Q: The target is bacterial riboflavin synthase: MFTGIVEELGFLKARNPAYLHIGAKLVLESLKVGDSIAVNGVCLTVTSFDSSSFHADIMPETLRLSNLGKLSSDSPLNLERALTLNSRMGGHLVQGHVDGTARLVSSVPDGSARLLTFETDQDLTRYMVHKGFVAVNGVSLTITDLQAKRFSISLVNLSGKSTNLGLLKPGDTVNIETDIIGKYVEKLCRTERGISPEFLAENGF

The starting binder is a nanobody, numbered sequentially along its chain: QVQLVESGGALVQPGGSLRLSCAASGFTLSDYYVRWYRQAPGKEREWVAGMLVGEGLESYEDSVKGRFTISRDDARNTVYLQMNSLKPEDTAVYYCNVSTFDDYWGQGTQVTVSS

A: Every structure and binding outcome here is computed, not measured.

Q: The first round mutates the binder with T100->D. Is that beneficial, detrimental or neutral?

A: Beneficial, by prediction, so it becomes the parent sequence, the one later mutations build on. In CDR3, T100 has a backbone hydrogen bond to target K169, whereas D100 only grazes target G166. Binder F101 gains a backbone hydrogen bond with G166, while binder E55 and L57 stop resting against target K25. The benefit may come from how the loop settles, since the aspartate's own contacts do not explain it.

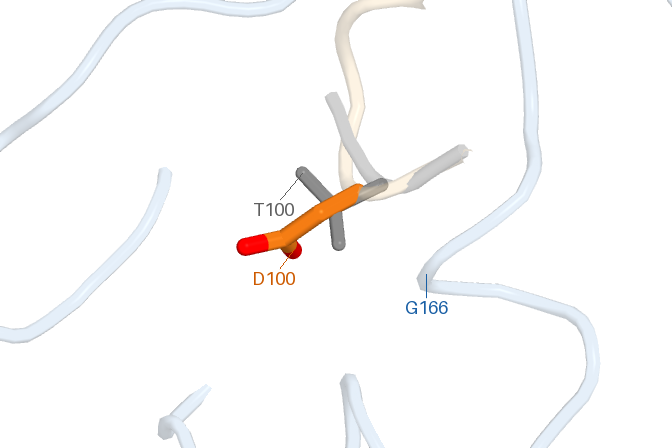
T100->D near target G166, with the old side chain gray, the new one orange and the target's residues blue. Throughout, dashed lines are the polar contacts of just the one model drawn; the description keeps to bonds found in a majority of the models.

Q: Would the S99->I + F101->L variant bind less well than the parent sequence?

A: Yes, it is predicted to bind far less well. In the parent, S99 lightly touches target L167 and K169, and F101 lies against target R114, L155 and G166. The variant cannot be placed reliably, so its contacts are unknown, and neither mutation can be blamed alone.

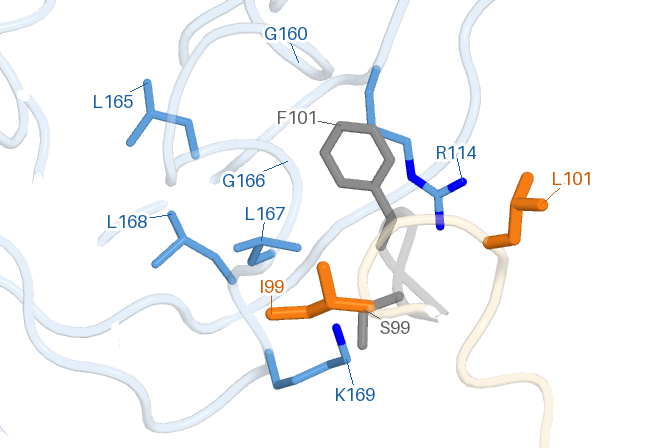
S99->I + F101->L laid onto the parent's pose, near target R114, G166, L167 and K169.

Q: Would you expect Y33->R to loosen the binder's hold?

A: Yes, the modelled hold loosens greatly. Y33, in CDR1, rests against target F11, P76 and L167 and hydrogen-bonds to the backbone of target D74. No dependable pose emerges with arginine, whose charge probably suits this nonpolar patch poorly.

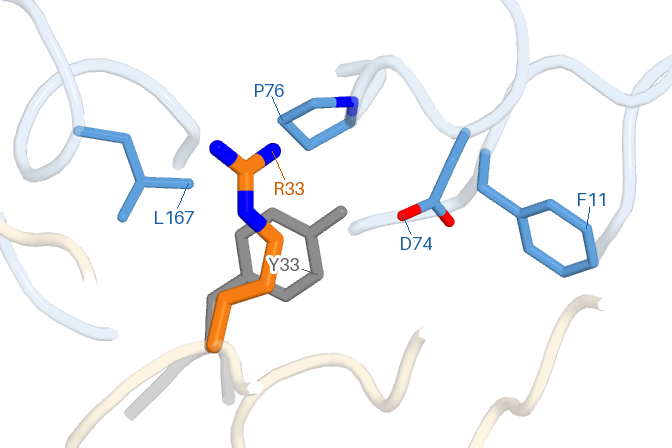
Y33->R among target F11, D74, P76 and L167.

Q: Is Y32->W + F101->W predicted to improve on the parent sequence?

A: No, it is a large step backward, with no trustworthy pose. In the parent, Y32 leans on target K161, and F101 sits by target R114 and L155. Tryptophan may be too bulky at either site, but the pair does not show which.

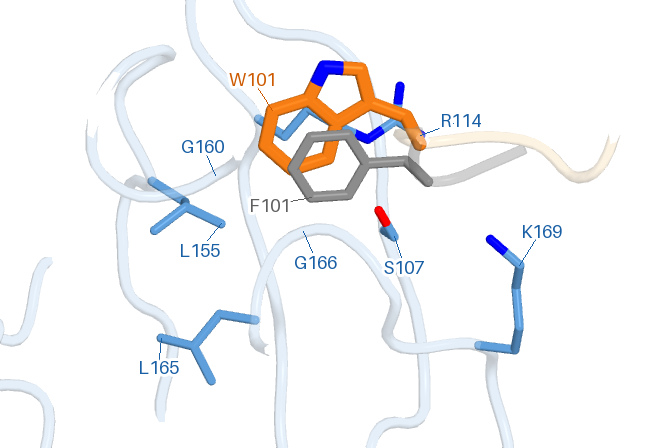
F101->W near target R114, L155 and G166.

Q: Does D103->N leave binding unchanged?

A: No, predicted binding falls sharply. D103, in CDR3, forms a salt bridge with target K169. Asparagine is similar in size but neutral, which suggests that the charge matters, although the variant's placement is too uncertain to show its contacts.

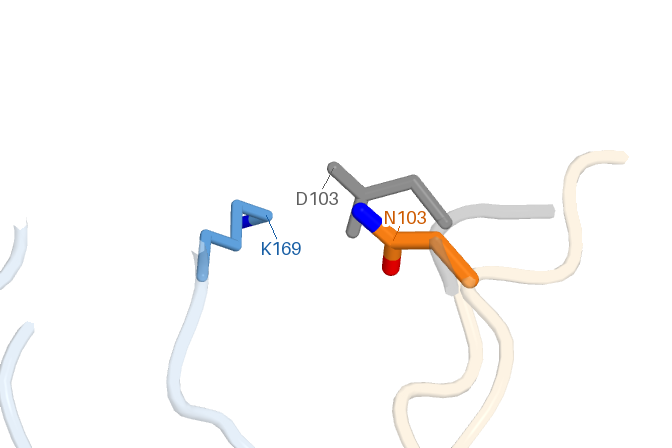
D103->N beside target K169.

Q: Which label fits E55->Q: beneficial, detrimental or neutral?

A: Beneficial in the prediction, and it joins the parent sequence. E55, in CDR2, has a salt bridge with target K25. Q55 instead hydrogen-bonds to target E8 and the backbone of target L9, while its own backbone bonds to K25. The amide can donate hydrogen bonds and avoids repelling E8, which plausibly helps. Elsewhere, target D74 gains hydrogen bonds from binder Y33 and W47 and a salt bridge from binder R35.

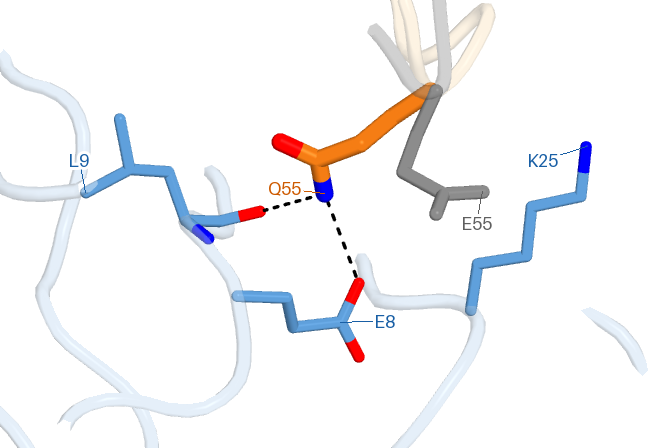
E55->Q with target E8, L9 and K25.

Q: Would the F101->V variant bind less well than this parent?

A: Yes, far less well, as modelled. F101 nestles among target R114, L116, L155, G160 and G166, with backbone hydrogen bonds to G166 and target K169. Valine keeps only the R114 contact, apparently being too short to fill the site. Binder W47 also loses its bond to target D74.

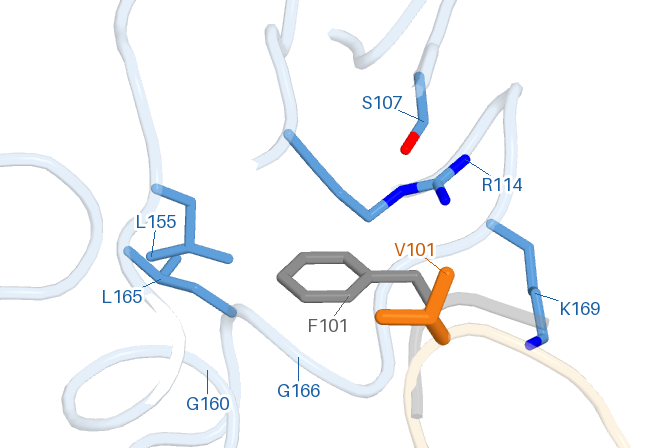
F101->V near target R114, L155, G160 and G166.

Q: Would you expect Q55->V to loosen the hold?

A: Yes, the predicted hold is much looser. Valine keeps the backbone bond to target K25, but its nonpolar side chain cannot hydrogen-bond to target E8 or L9. The bonds from binder Y33, R35 and W47 to target D74 also go, and a new contact between binder L52 and target G10 seems little compensation.

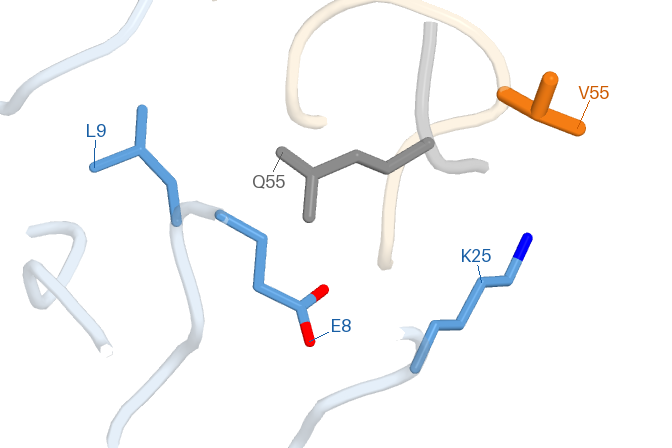
Q55->V with target E8, L9 and K25.

Q: Is S99->R + D100->L predicted to be an improvement?

A: Yes, an improvement, and both mutations enter the parent sequence. S99 hydrogen-bonds to target K169, whereas R99 lies along target L167 and K169 and bonds to the backbones of L167 and L168, despite the lysine's like charge. D100 only brushes target K161 and G166, while L100 settles against target N157, G160 and K161. Binder F101 loses its backbone bond to K169. The broader contact probably outweighs that loss, but this round cannot divide the credit.

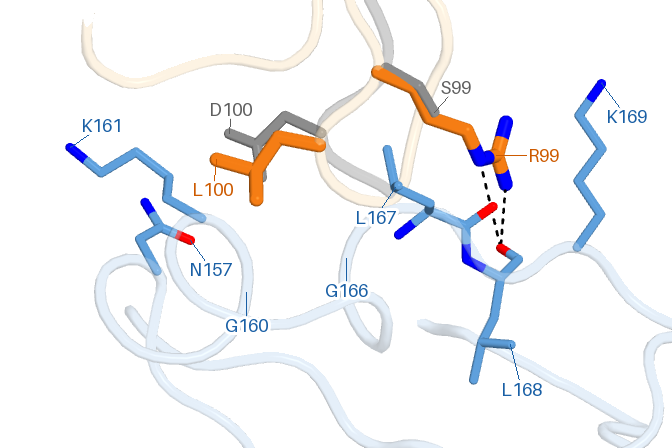
S99->R + D100->L with target N157, G160, K161, L167, L168 and K169.

Q: Does Q55->K leave binding unchanged?

A: No, computed binding goes down. Lysine retains the backbone bond to target K25 but loses the bonds to target E8 and L9, and makes no salt bridge with E8. The bonds from binder Y33, R35 and W47 to target D74 disappear too. Glutamine's amide seems to fit here better than either charge.

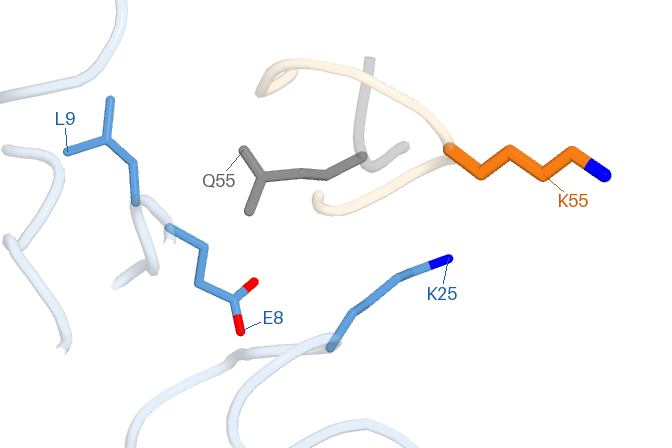
Q55->K with target E8, L9 and K25.

Q: Is G50->L + R99->H beneficial, detrimental or neutral?

A: Strongly detrimental, by prediction. G50, in CDR2, scarcely meets target F11, whereas L50 presses on target D74. H99 keeps arginine's contacts with target L167 and K169 and the bond to target L168, but not the bond to L167. Binder Y33 and W47 lose their hydrogen bonds to D74, and binder Q55 its bond to target E8. Leucine may crowd D74, though its effect is not isolated.

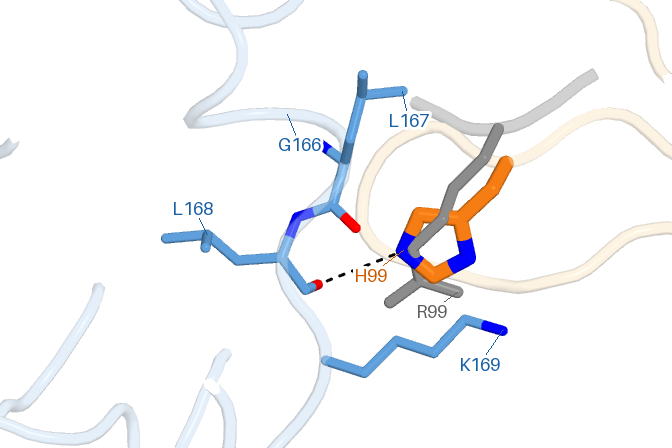
R99->H near target L167, L168 and K169.

Q: Would D31->S + R99->N bind less well than the parent sequence?

A: Yes, less well in the model. D31, in CDR1, forms a salt bridge with target K161, which serine hardly reaches. N99 touches target L167 and hydrogen-bonds to target K169, but lacks arginine's bonds to the target backbone. Binder Y32 also slips off K161, and binder L100 off target N157. Either mutation could be responsible.

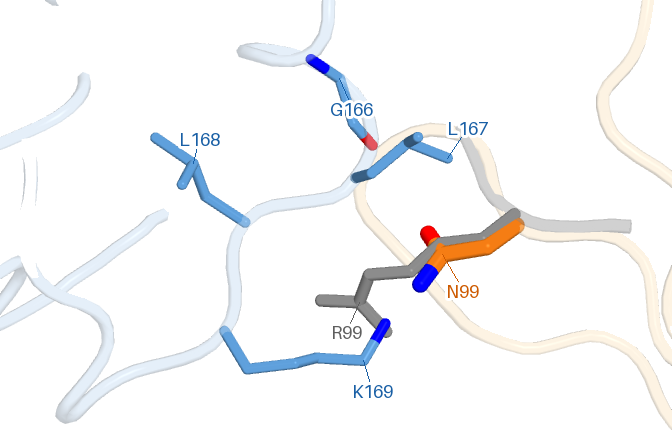
R99->N near target L167, L168 and K169.

Q: On the present parent, would you expect Y33->R to loosen the hold?

A: Yes, it is predicted to loosen greatly. Arginine keeps tyrosine's contact with target L167 but loses target F11, P76 and the hydrogen bond to D74. Binder Q55 also loses its bonds to target E8 and L9. A flexible, charged chain appears unable to replace the flat ring and its hydroxyl.

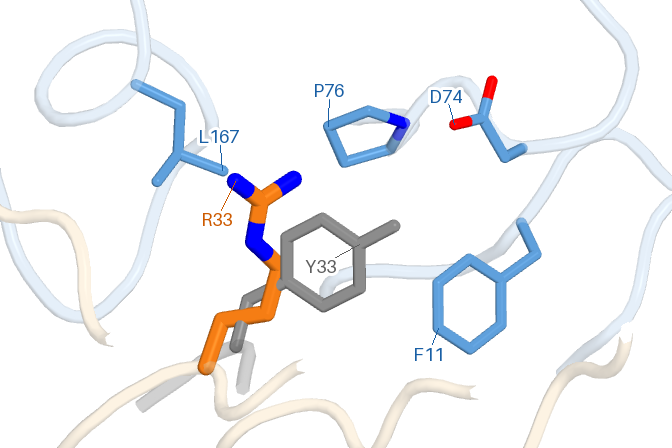
Y33->R among target F11, D74, P76 and L167.

Q: Is D31->E predicted to improve on the parent sequence?

A: No, it is roughly equal, and the parent keeps D31. Glutamate preserves the salt bridge with target K161 without aspartate's close packing, suggesting that charge matters more here than length.

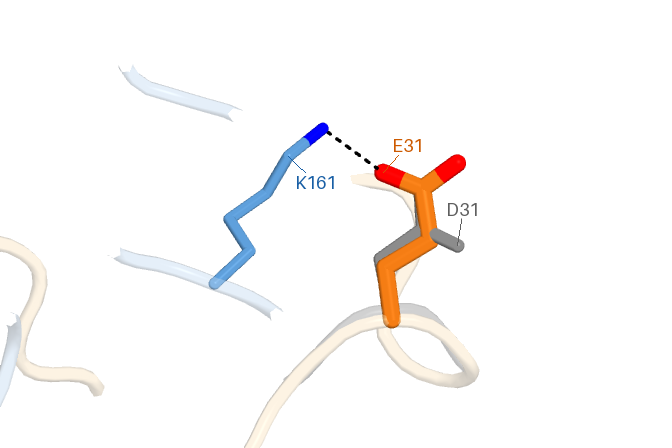
D31->E beside target K161.

Q: Does L52->F leave binding unchanged?

A: No, predicted binding drops. L52, in CDR2, fits against target L9, G10 and F11. Phenylalanine keeps L9 but trades the others for target P76. Binder Y33 and W47 lose their hydrogen bonds to target D74, and binder Q55 its bond to L9, so the larger ring may displace its neighbors.

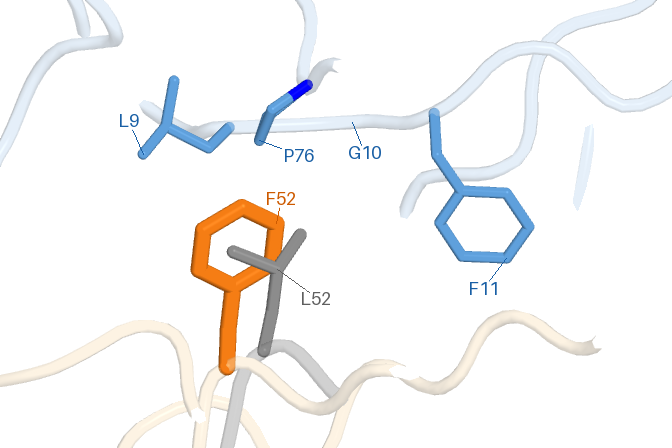
L52->F with target L9, G10, F11 and P76.

Q: Which label fits L100->G: beneficial, detrimental or neutral?

A: Detrimental, as computed. Glycine gives up leucine's packing against target N157, G160 and K161 and makes a backbone hydrogen bond to target K169. Binder R99 gains a salt bridge with target D172 but loses its bond to target L168, and binder Y32 leaves K161. The leucine side chain therefore seems useful in its own right.

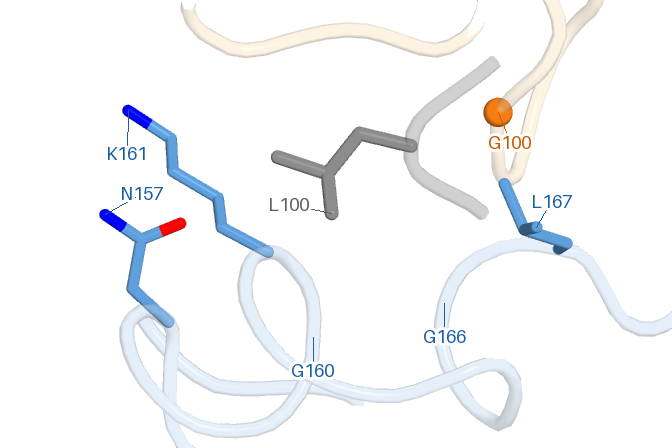
L100->G near target N157, G160 and K161.

Q: Would the F101->A variant bind less well than the parent sequence?

A: Yes, it is expected to bind far less well. Alanine only skims target R114, leaving the ring's contacts with target L116, L155, G160 and G166 unmade. Binder Y33, R35 and W47 also lose their bonds to target D74, which suggests that the ring helps seat the whole binder.

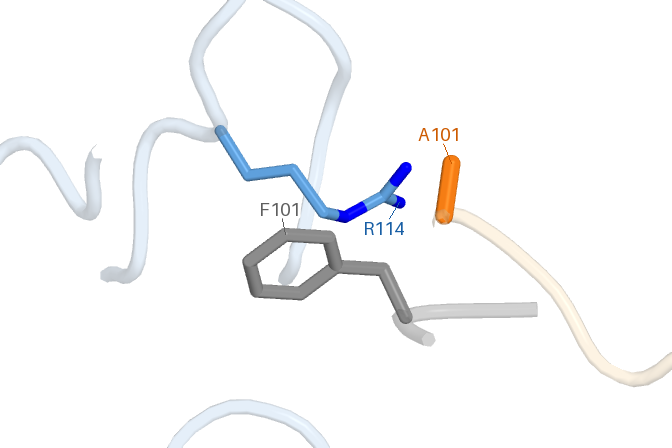
F101->A near target R114, with the parent binder laid onto the variant's pose.

Q: Which design is best overall?

A: The one carrying E55->Q + S99->R + T100->L, which has a confidently modelled interface and is predicted to bind far better than the start: QVQLVESGGALVQPGGSLRLSCAASGFTLSDYYVRWYRQAPGKEREWVAGMLVGQGLESYEDSVKGRFTISRDDARNTVYLQMNSLKPEDTAVYYCNVRLFDDYWGQGTQVTVSS

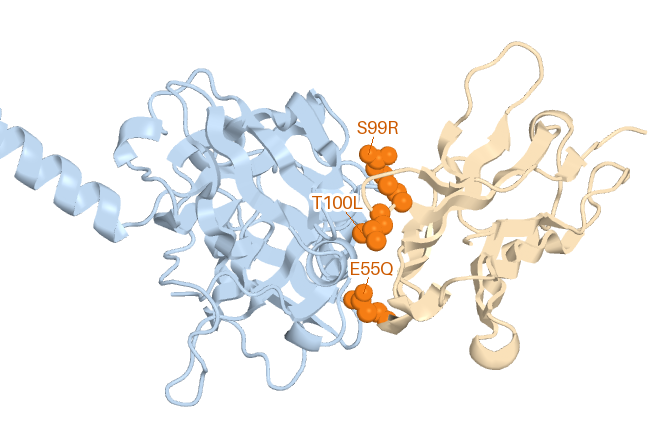
The whole final complex, with the target pale blue, the binder pale orange and the side chains that differ from the start as orange spheres.

Q: What does this target want from a binder?

A: The predictions favor aromatic anchors: binder F101 among target R114, L116 and L155, and binder Y33 on target F11, P76 and L167. They also favor leucine at binder 52, against target L9 to F11, and at binder 100, against target N157, G160 and K161.

Around these, they favor glutamine at binder 55 for target E8 and L9, and binder Y33, R35 and W47 bonding to target D74. An acid at binder 103 suits target K169, and either acid at binder 31 pairs with target K161. Arginine at binder 99 reaches the target backbone at L167 and L168, though its contribution is never isolated.

On the binder, the predictions argue against shrinking F101, putting arginine at 33, neutralizing D103, enlarging L52 to phenylalanine, trimming L100 to glycine, or exchanging the amide at 55 for valine or a charged side chain.